Mutating a minibinder against a bacterial SAP domain-containing protein

The target is a SAP domain-containing protein from bacteria, possibly a single domain of it.

Target sequence: MLESRPEFKDIKSFEEFNKYYWYREELSKVCKSLGLEYRGTKKELNYIIEEYFKGNKIKKIFKE

Starting binder sequence: QSFYDKLLNQNNAMIRVLAMYAMGGAFGGMTRKDYLNLLKKVGRPAPDATPTAEEKEMRKMAEDIILKYPPGKVPEKALIDLLNLDKRIESQ

Co-folded model of the target and the binder:
């Protein structure tokens, strides 16, 4: 029996998070729920979540 | 080998599953069907998610690799094409 992907709130590490493929809309929703920057490329949102698990909260992607 | 090591280190979980499959698929005695089920599990969107057309295409391309080629017999071009689509998606 295959288990569903856990809800983000139950994921304790980036290693666990990264066991699954997360779609851009899903990444945006996760970032928004954490009070982080949520408008960016998929690559940027994945970086924001990785930094979140390191204890760094990125609330703005600085754009030139 | 260097190519498969690169794929095993990708952030995209579906690409990592396909790298294992392409290396011959002997991890834990997994069958071709087991690999397809694992790929579907790691790539399943949340019920309320709305994947883009390109994200749907990437998922289909990934599943089609297992459907078209046996373990250990995946052409490198198929994996390169998938990687290139993933990179395009990530930049958007």
């Amino acid at each position: 029996m295959l288990e569903s992907r856990p809800e983000f709130k139950d994921i304790k590490s980036f290693e666990e998070f990264n066991k699954y493929y997360w779609y851009r809309e899903e990444l945006s929703k996760v970032c928004k729920s954490l009070g982080l920057e949520y408008r960016g490329t998929k690559k940027e949102l994945n970086y924001i979540i990785e930094e979140y698990f390191k204890g760094n909260k990125i609330k703005k992607i600085f754009k030139e | 080998q260097s190519f498969y090591d690169k794929l095993l280190n990708q952030n995209n979980a579906m690409i990592r599953v396909l790298a294992m499959y392409a290396m011959g698929g002997a991890f834990g005695g997994m069958t071709r069907k087991d690999y397809l089920n694992l790929l579907k599990k790691v790539g399943r969107p949340a019920p309320d998610a709305t994947p883009t057309a390109e994200e749907k295409e990437m998922r289909k391309m990934a599943e089609d690799i297992i459907l078209k080629y046996p373990p250990g017999k995946v052409p490198e071009k198929a994996l390169i094409d998938l990687l290139n689509l993933d990179k395009r998606i990530e930049s958007q």

All structures and binding outcomes here come from a model, and none has been measured.

The first variant carries the binder mutations N11D, N12V and E90S. In the starting design, loop residue N11 grazes target N18, N12 rests against target Y21, and E90 in helix 5 shares a backbone hydrogen bond with target K43. Computed binding goes down sharply, and the model cannot place the binder reliably. Disturbed packing at target Y21 could contribute, but the mutations cannot be judged separately. The starting design remains the parent sequence.

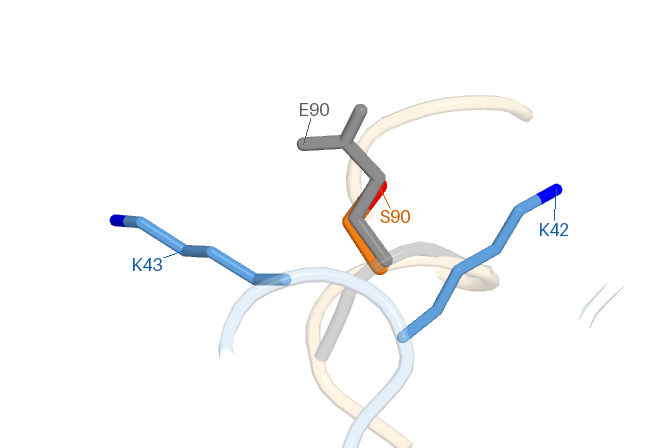
E90S near target K42 and K43, with the variant laid onto the parent's pose and the old side chain in gray, the new one in orange and target residues in blue. Only one of the repeated predictions is pictured each time, with dashes for its possible hydrogen bonds; only those that persist from model to model count as bonds in the text.

R59F replaces an arginine in binder helix 4 that only brushes target Y23. Predicted affinity is essentially unchanged, and the mutation is not kept. The phenylalanine also makes little contact with Y23, so the rings apparently do not stack usefully. Binder T50 loses its side-chain hydrogen bond to target E25 at no evident net cost.

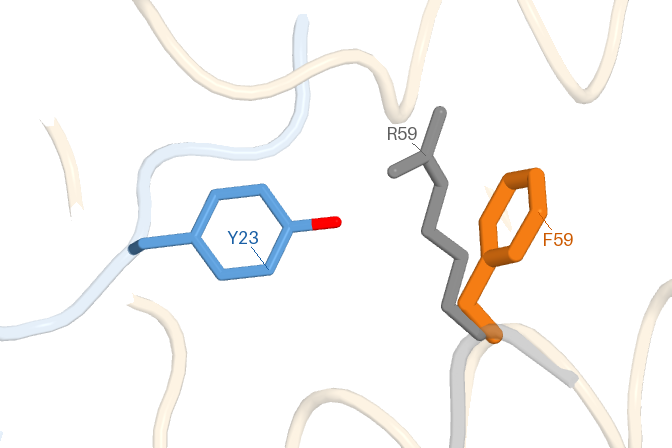
R59F beside target Y23.

P51W changes a binder loop proline that lies against target Y23. This variant comes out far behind in the prediction. No reliable binding arrangement emerges. Tryptophan may be too bulky for the space beside the tyrosine ring.

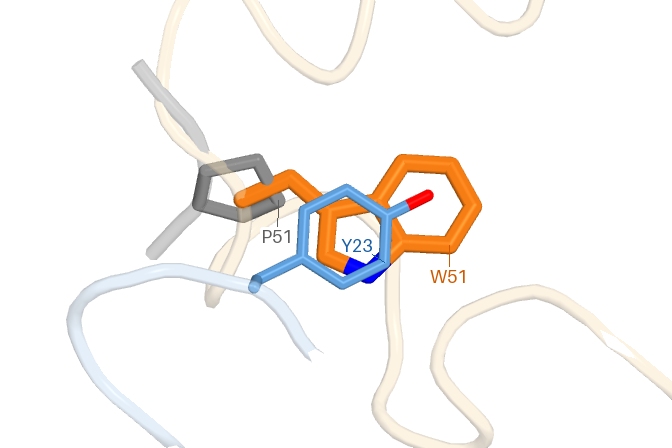
P51W and target Y23, with the variant overlaid on the parent's pose.

In the same binder loop, D48L replaces an aspartate that forms a salt bridge with target K29. The modelled interface deteriorates. Leucine finds no lasting partner, binder G43 loses its hydrogen bond to target Y23, and binder M58 leaves target Y21. New contacts from binder A49 to target Y23 and binder Q92 to target R24 do not compensate. The charge pair probably helps hold the loop in place.

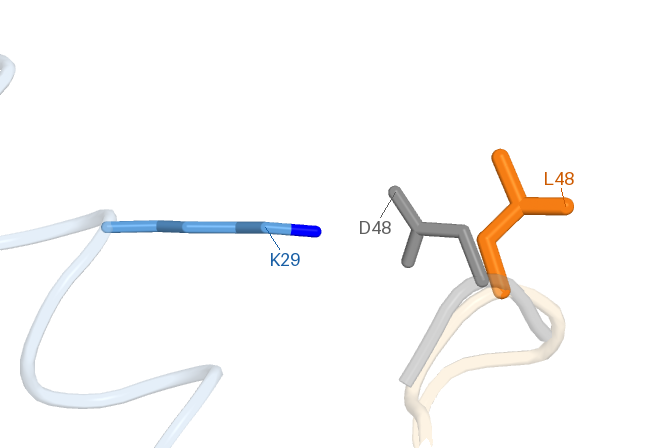
D48L with target K29.

The next variant combines N11T, K41V and S91H. Binder K41, in helix 3, leans on target L2, while binder N11 and S91 lightly touch target N18 and T41, respectively. By the model, it is much less likely to bind. Its placement is uncertain. A short, branched valine may lack lysine's reach and suit the helix poorly, though either accompanying mutation could be responsible.

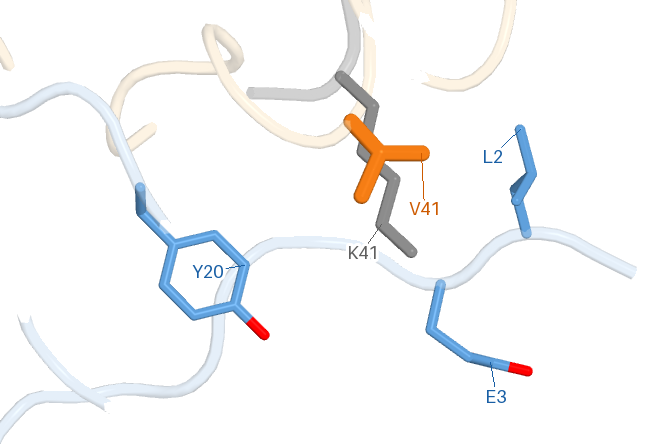
K41V with target L2, E3 and Y20.

R44K alters a binder loop arginine in marginal contact with target E3, R5 and Y23. Predicted affinity rises, and this variant becomes the parent sequence. The lysine only skims target R5 and Y23, while binder Q92 gains a backbone hydrogen bond to target R24. That bond also appeared with D48L, so the contacts do not clearly explain the gain.

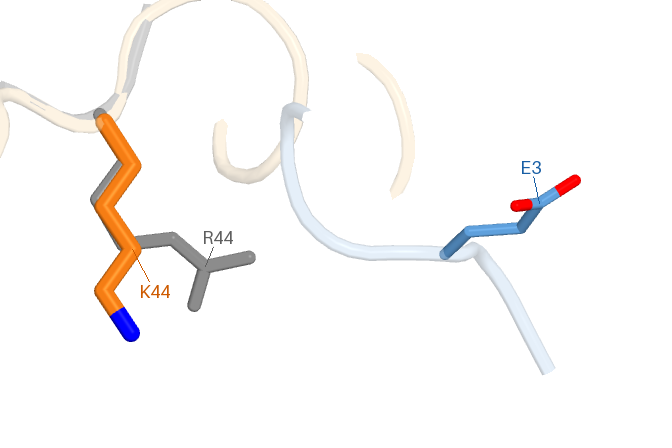
R44K near target E3.

V42Y changes a valine in binder helix 3 whose backbone hydrogen-bonds to the backbone of target Y21. Computed binding goes down. The tyrosine preserves that bond and adds packing against target Y20, but binder M58 loses contact with target Y21. The larger ring may shift the surrounding helices, and valine is retained.

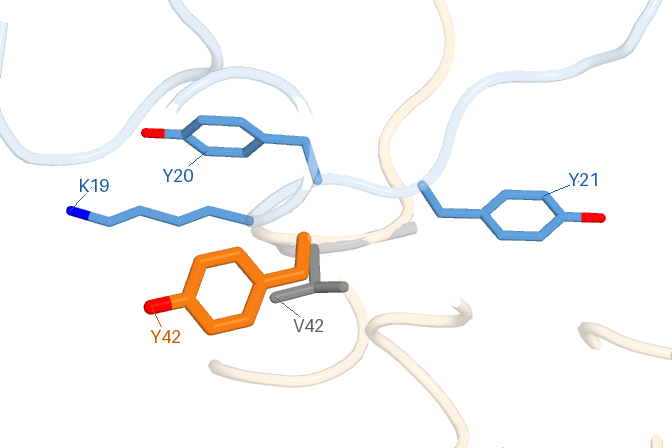
V42Y alongside target K19, Y20 and Y21.

N12T, T50N and I89W come together. Binder N12 sits against target Y21, the backbone of loop residue T50 hydrogen-bonds to target E25, and I89 in helix 5 grazes target Y21 and K42. Predicted affinity falls steeply. The model finds no dependable pose. Changing two neighbours of target Y21 may spoil the fit around that ring, but no mutation is isolated.

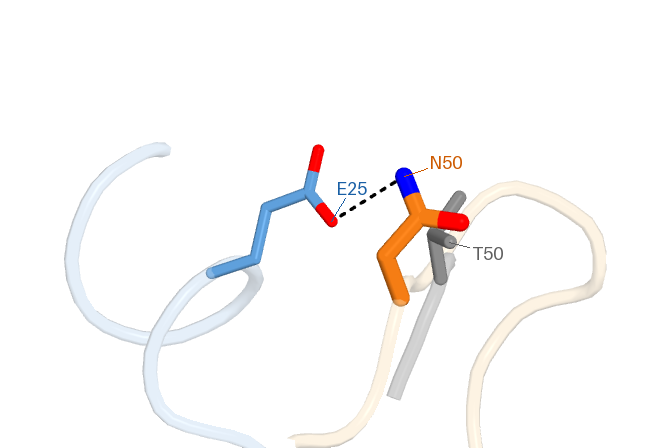
T50N next to target E25.

K44T, D86E and I89F all affect binder residues with only glancing contacts: K44 with target R5 and Y23, D86 in helix 5 with target Y21, and I89 with target Y21 and K42. The variant lands far behind the parent sequence in the prediction, with no trustworthy placement. Such light contacts do not explain the loss. As in the previous variant, an aromatic ring at binder position 89 might cause crowding.

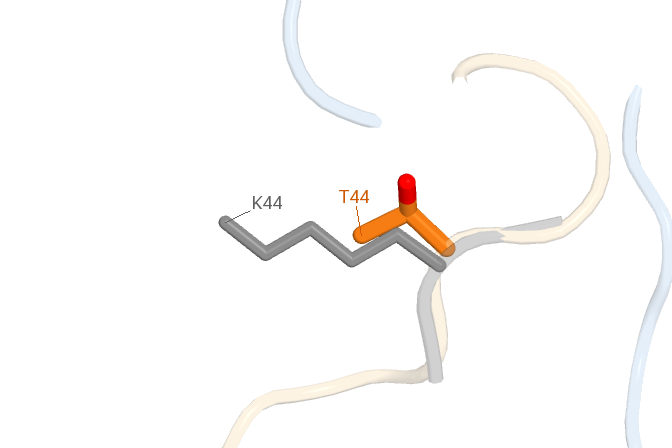
K44T, with no target residue close enough to be drawn.

Another variant carries N12K, A46M and E55H. Binder N12 contacts target Y21, and the backbone of loop residue A46 hydrogen-bonds to target E26. Binder E55, in helix 4, lies against target Y23, hydrogen-bonds to the backbone of target R24 and pairs with the charge of target K42. Computed binding drops a long way. The model settles on no firm pose. Losing the glutamate's interactions is a plausible cause, although the other mutations may add to it.

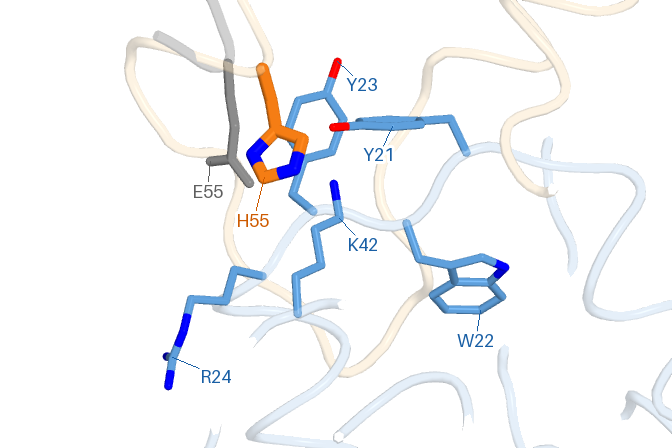
E55H among target Y21, W22, Y23, R24 and K42, with the variant superimposed on the parent's pose.

E55M alone replaces that same glutamate, the partner of target Y23, R24 and K42. The binder becomes far less likely to bind, by the model, and again cannot be placed with confidence. Methionine could supply packing, but it is uncharged and a poor hydrogen-bond acceptor. This suggests that the site depends on the carboxylate.

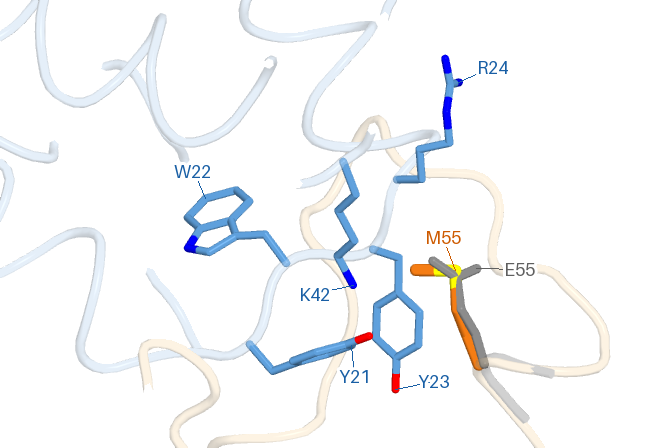
E55M laid onto the parent's pose, with target Y21, W22, Y23, R24 and K42.

N37E, K41R and E90D are tried next. Binder N37 in helix 3 has no stable target contact. In the current parent sequence, K41 hydrogen-bonds to the backbone of target L2 and touches target E3, while E90 bonds backbone to backbone with target K42 and K43. Predicted affinity holds about level, and the parent sequence stays. R41 keeps the E3 contact but loses the bond to L2, and D90 keeps the backbone bonds and adds packing against K43. Small gains and losses may cancel.

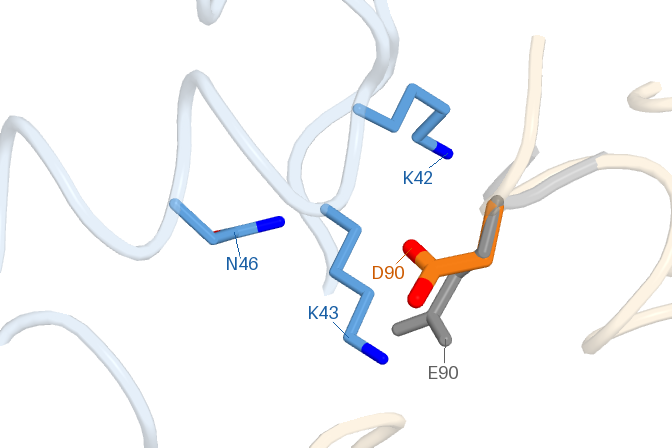
E90D with target K42, K43 and N46.

E90L changes only the binder glutamate whose backbone pairs with target K42 and K43. The modelled interface improves, and E90L joins R44K in the parent sequence. Leucine retains the backbone bonds and now nestles against both lysines. A lysine has a long hydrocarbon stem beneath its charged tip, which probably explains why a nonpolar side chain suits this positively charged patch.

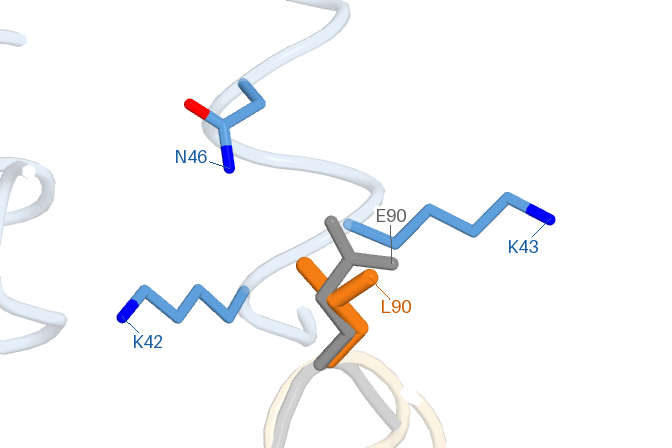
E90L with target K42, K43 and N46.

N37K, P51L and I80K follow. Binder P51 rests on target Y23, whereas N37 and helix 5 residue I80 have no persistent contact with the target. The variant comes out ahead in the prediction, and all three mutations enter the parent sequence. L51 still lies against Y23, and neither new lysine engages the target. Binder R59 now packs against and hydrogen-bonds to target Y23, binder K41 reaches target S4, and binder E55 loses its salt bridge to target K42. Leucine may fit where tryptophan could not, and the lysines may act through overall charge, but the credit cannot be divided.

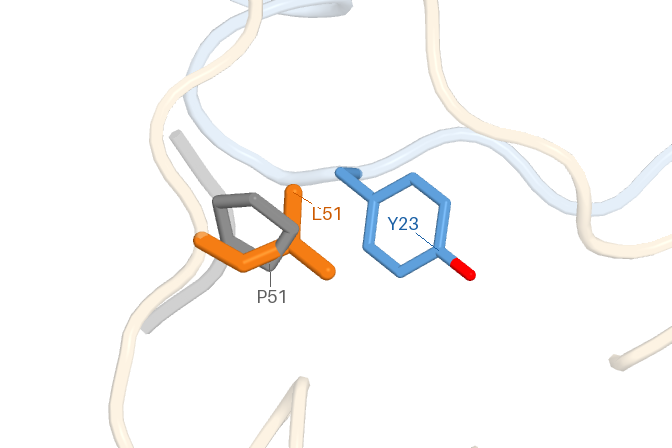
P51L beside target Y23.

K6F, R59D and L85I are made together. Binder K6 in helix 1 and L85 in helix 5 lack steady target partners, while R59 has its packing and hydrogen bond with target Y23. Predicted affinity falls a great deal. D59 keeps both kinds of contact, binder A13 gains contact with target Y21, and binder V42 loses the packing it now has against target Y20 in the parent sequence. These modest shifts do not account for so large a loss.

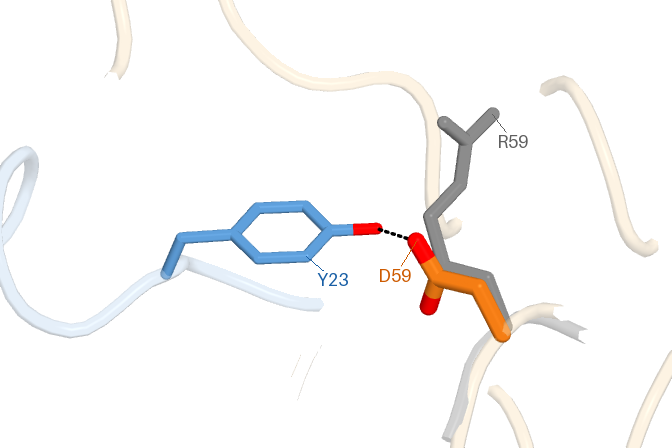
R59D, from the combined variant, near target Y23.

G43R adds a side chain to a glycine at the end of binder helix 3, whose backbone hydrogen-bonds to target Y23. Computed binding goes down severely. No convincing pose remains. Glycine probably allows a close approach or a backbone turn that arginine cannot accommodate.

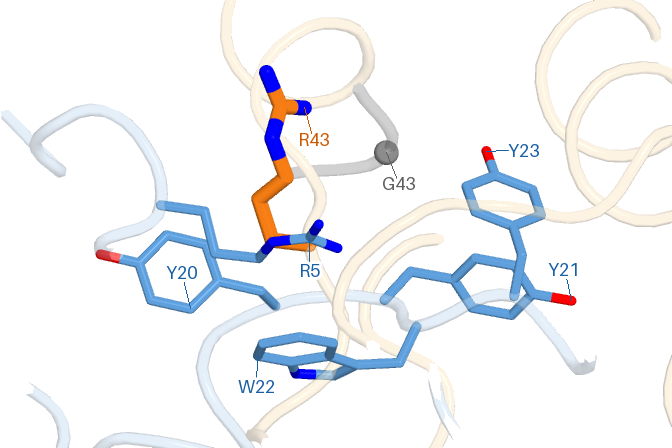
G43R overlaid on the parent's pose, among target R5, Y20, Y21, W22 and Y23.

R59D by itself replaces the binder arginine that contacts and hydrogen-bonds to target Y23. The modelled interface deteriorates greatly, so this mutation is enough to cause a large loss without K6F or L85I. Aspartate maintains the Y23 contacts and binder A13 again gains target Y21, but binder L38, K41 and V42 lose packing against target L2, S4 and Y20, respectively. Since phenylalanine was tolerated here in an earlier parent sequence, the trouble may be the added negative charge, perhaps repelled by binder E55 or target E25 and E26.

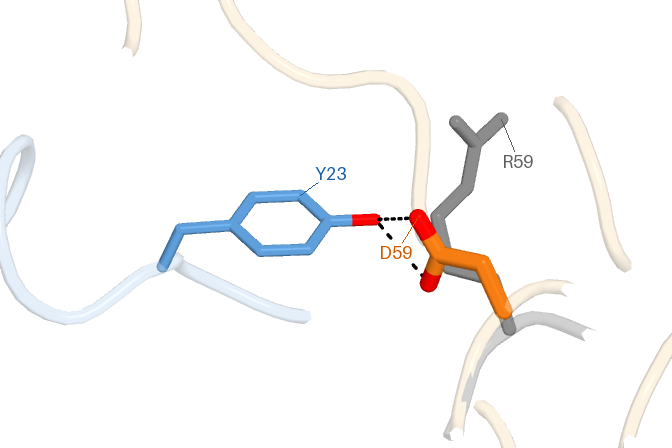
R59D as a single mutation, near target Y23.

The best design overall carries N37K, R44K, P51L, I80K and E90L. It is far ahead of the start in the prediction, and its interface is modelled with confidence.

Final binder sequence: QSFYDKLLNQNNAMIRVLAMYAMGGAFGGMTRKDYLKLLKKVGKPAPDATLTAEEKEMRKMAEDIILKYPPGKVPEKALKDLLNLDKRILSQ

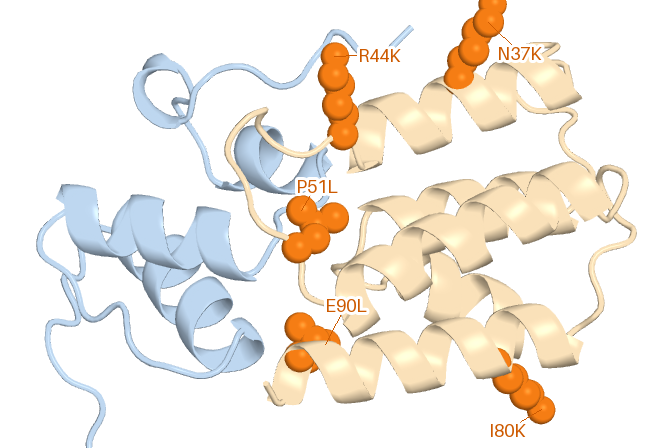
The whole final complex, with the target in pale blue, the binder in pale orange and side chains that differ from the start as orange spheres.

The predictions favor a binder that fits closely around target Y20, Y21 and Y23. Binder N12, A13, M14 and V42 cover the first two tyrosines, while G43, P45, L51, E55 and R59 surround the third. In this core, the preferred binder residues are a compact valine at 42, glycine at 43, a moderately sized nonpolar residue at 51, and glutamate at 55, whose bond to the target R24 backbone seems more important than its salt bridge. Arginine suits position 59.

Around the core, the predictions favor an acidic residue at binder position 48 for target K29, lysine at 44, and leucine at 90 against target K42 and K43. A long basic side chain at binder position 41 reaches the target's N-terminal loop, and the backbones of binder A46 and T50 hold target E26 and E25. The changes to avoid, by the model, are large aromatic rings at binder positions 42 and 51, a bulky side chain at 43, nonpolar replacements for the carboxylates at 48 and 55, and aspartate at 59. Mutations at 12 and aromatic residues at 89 are also suspect, though they were tried only in combination.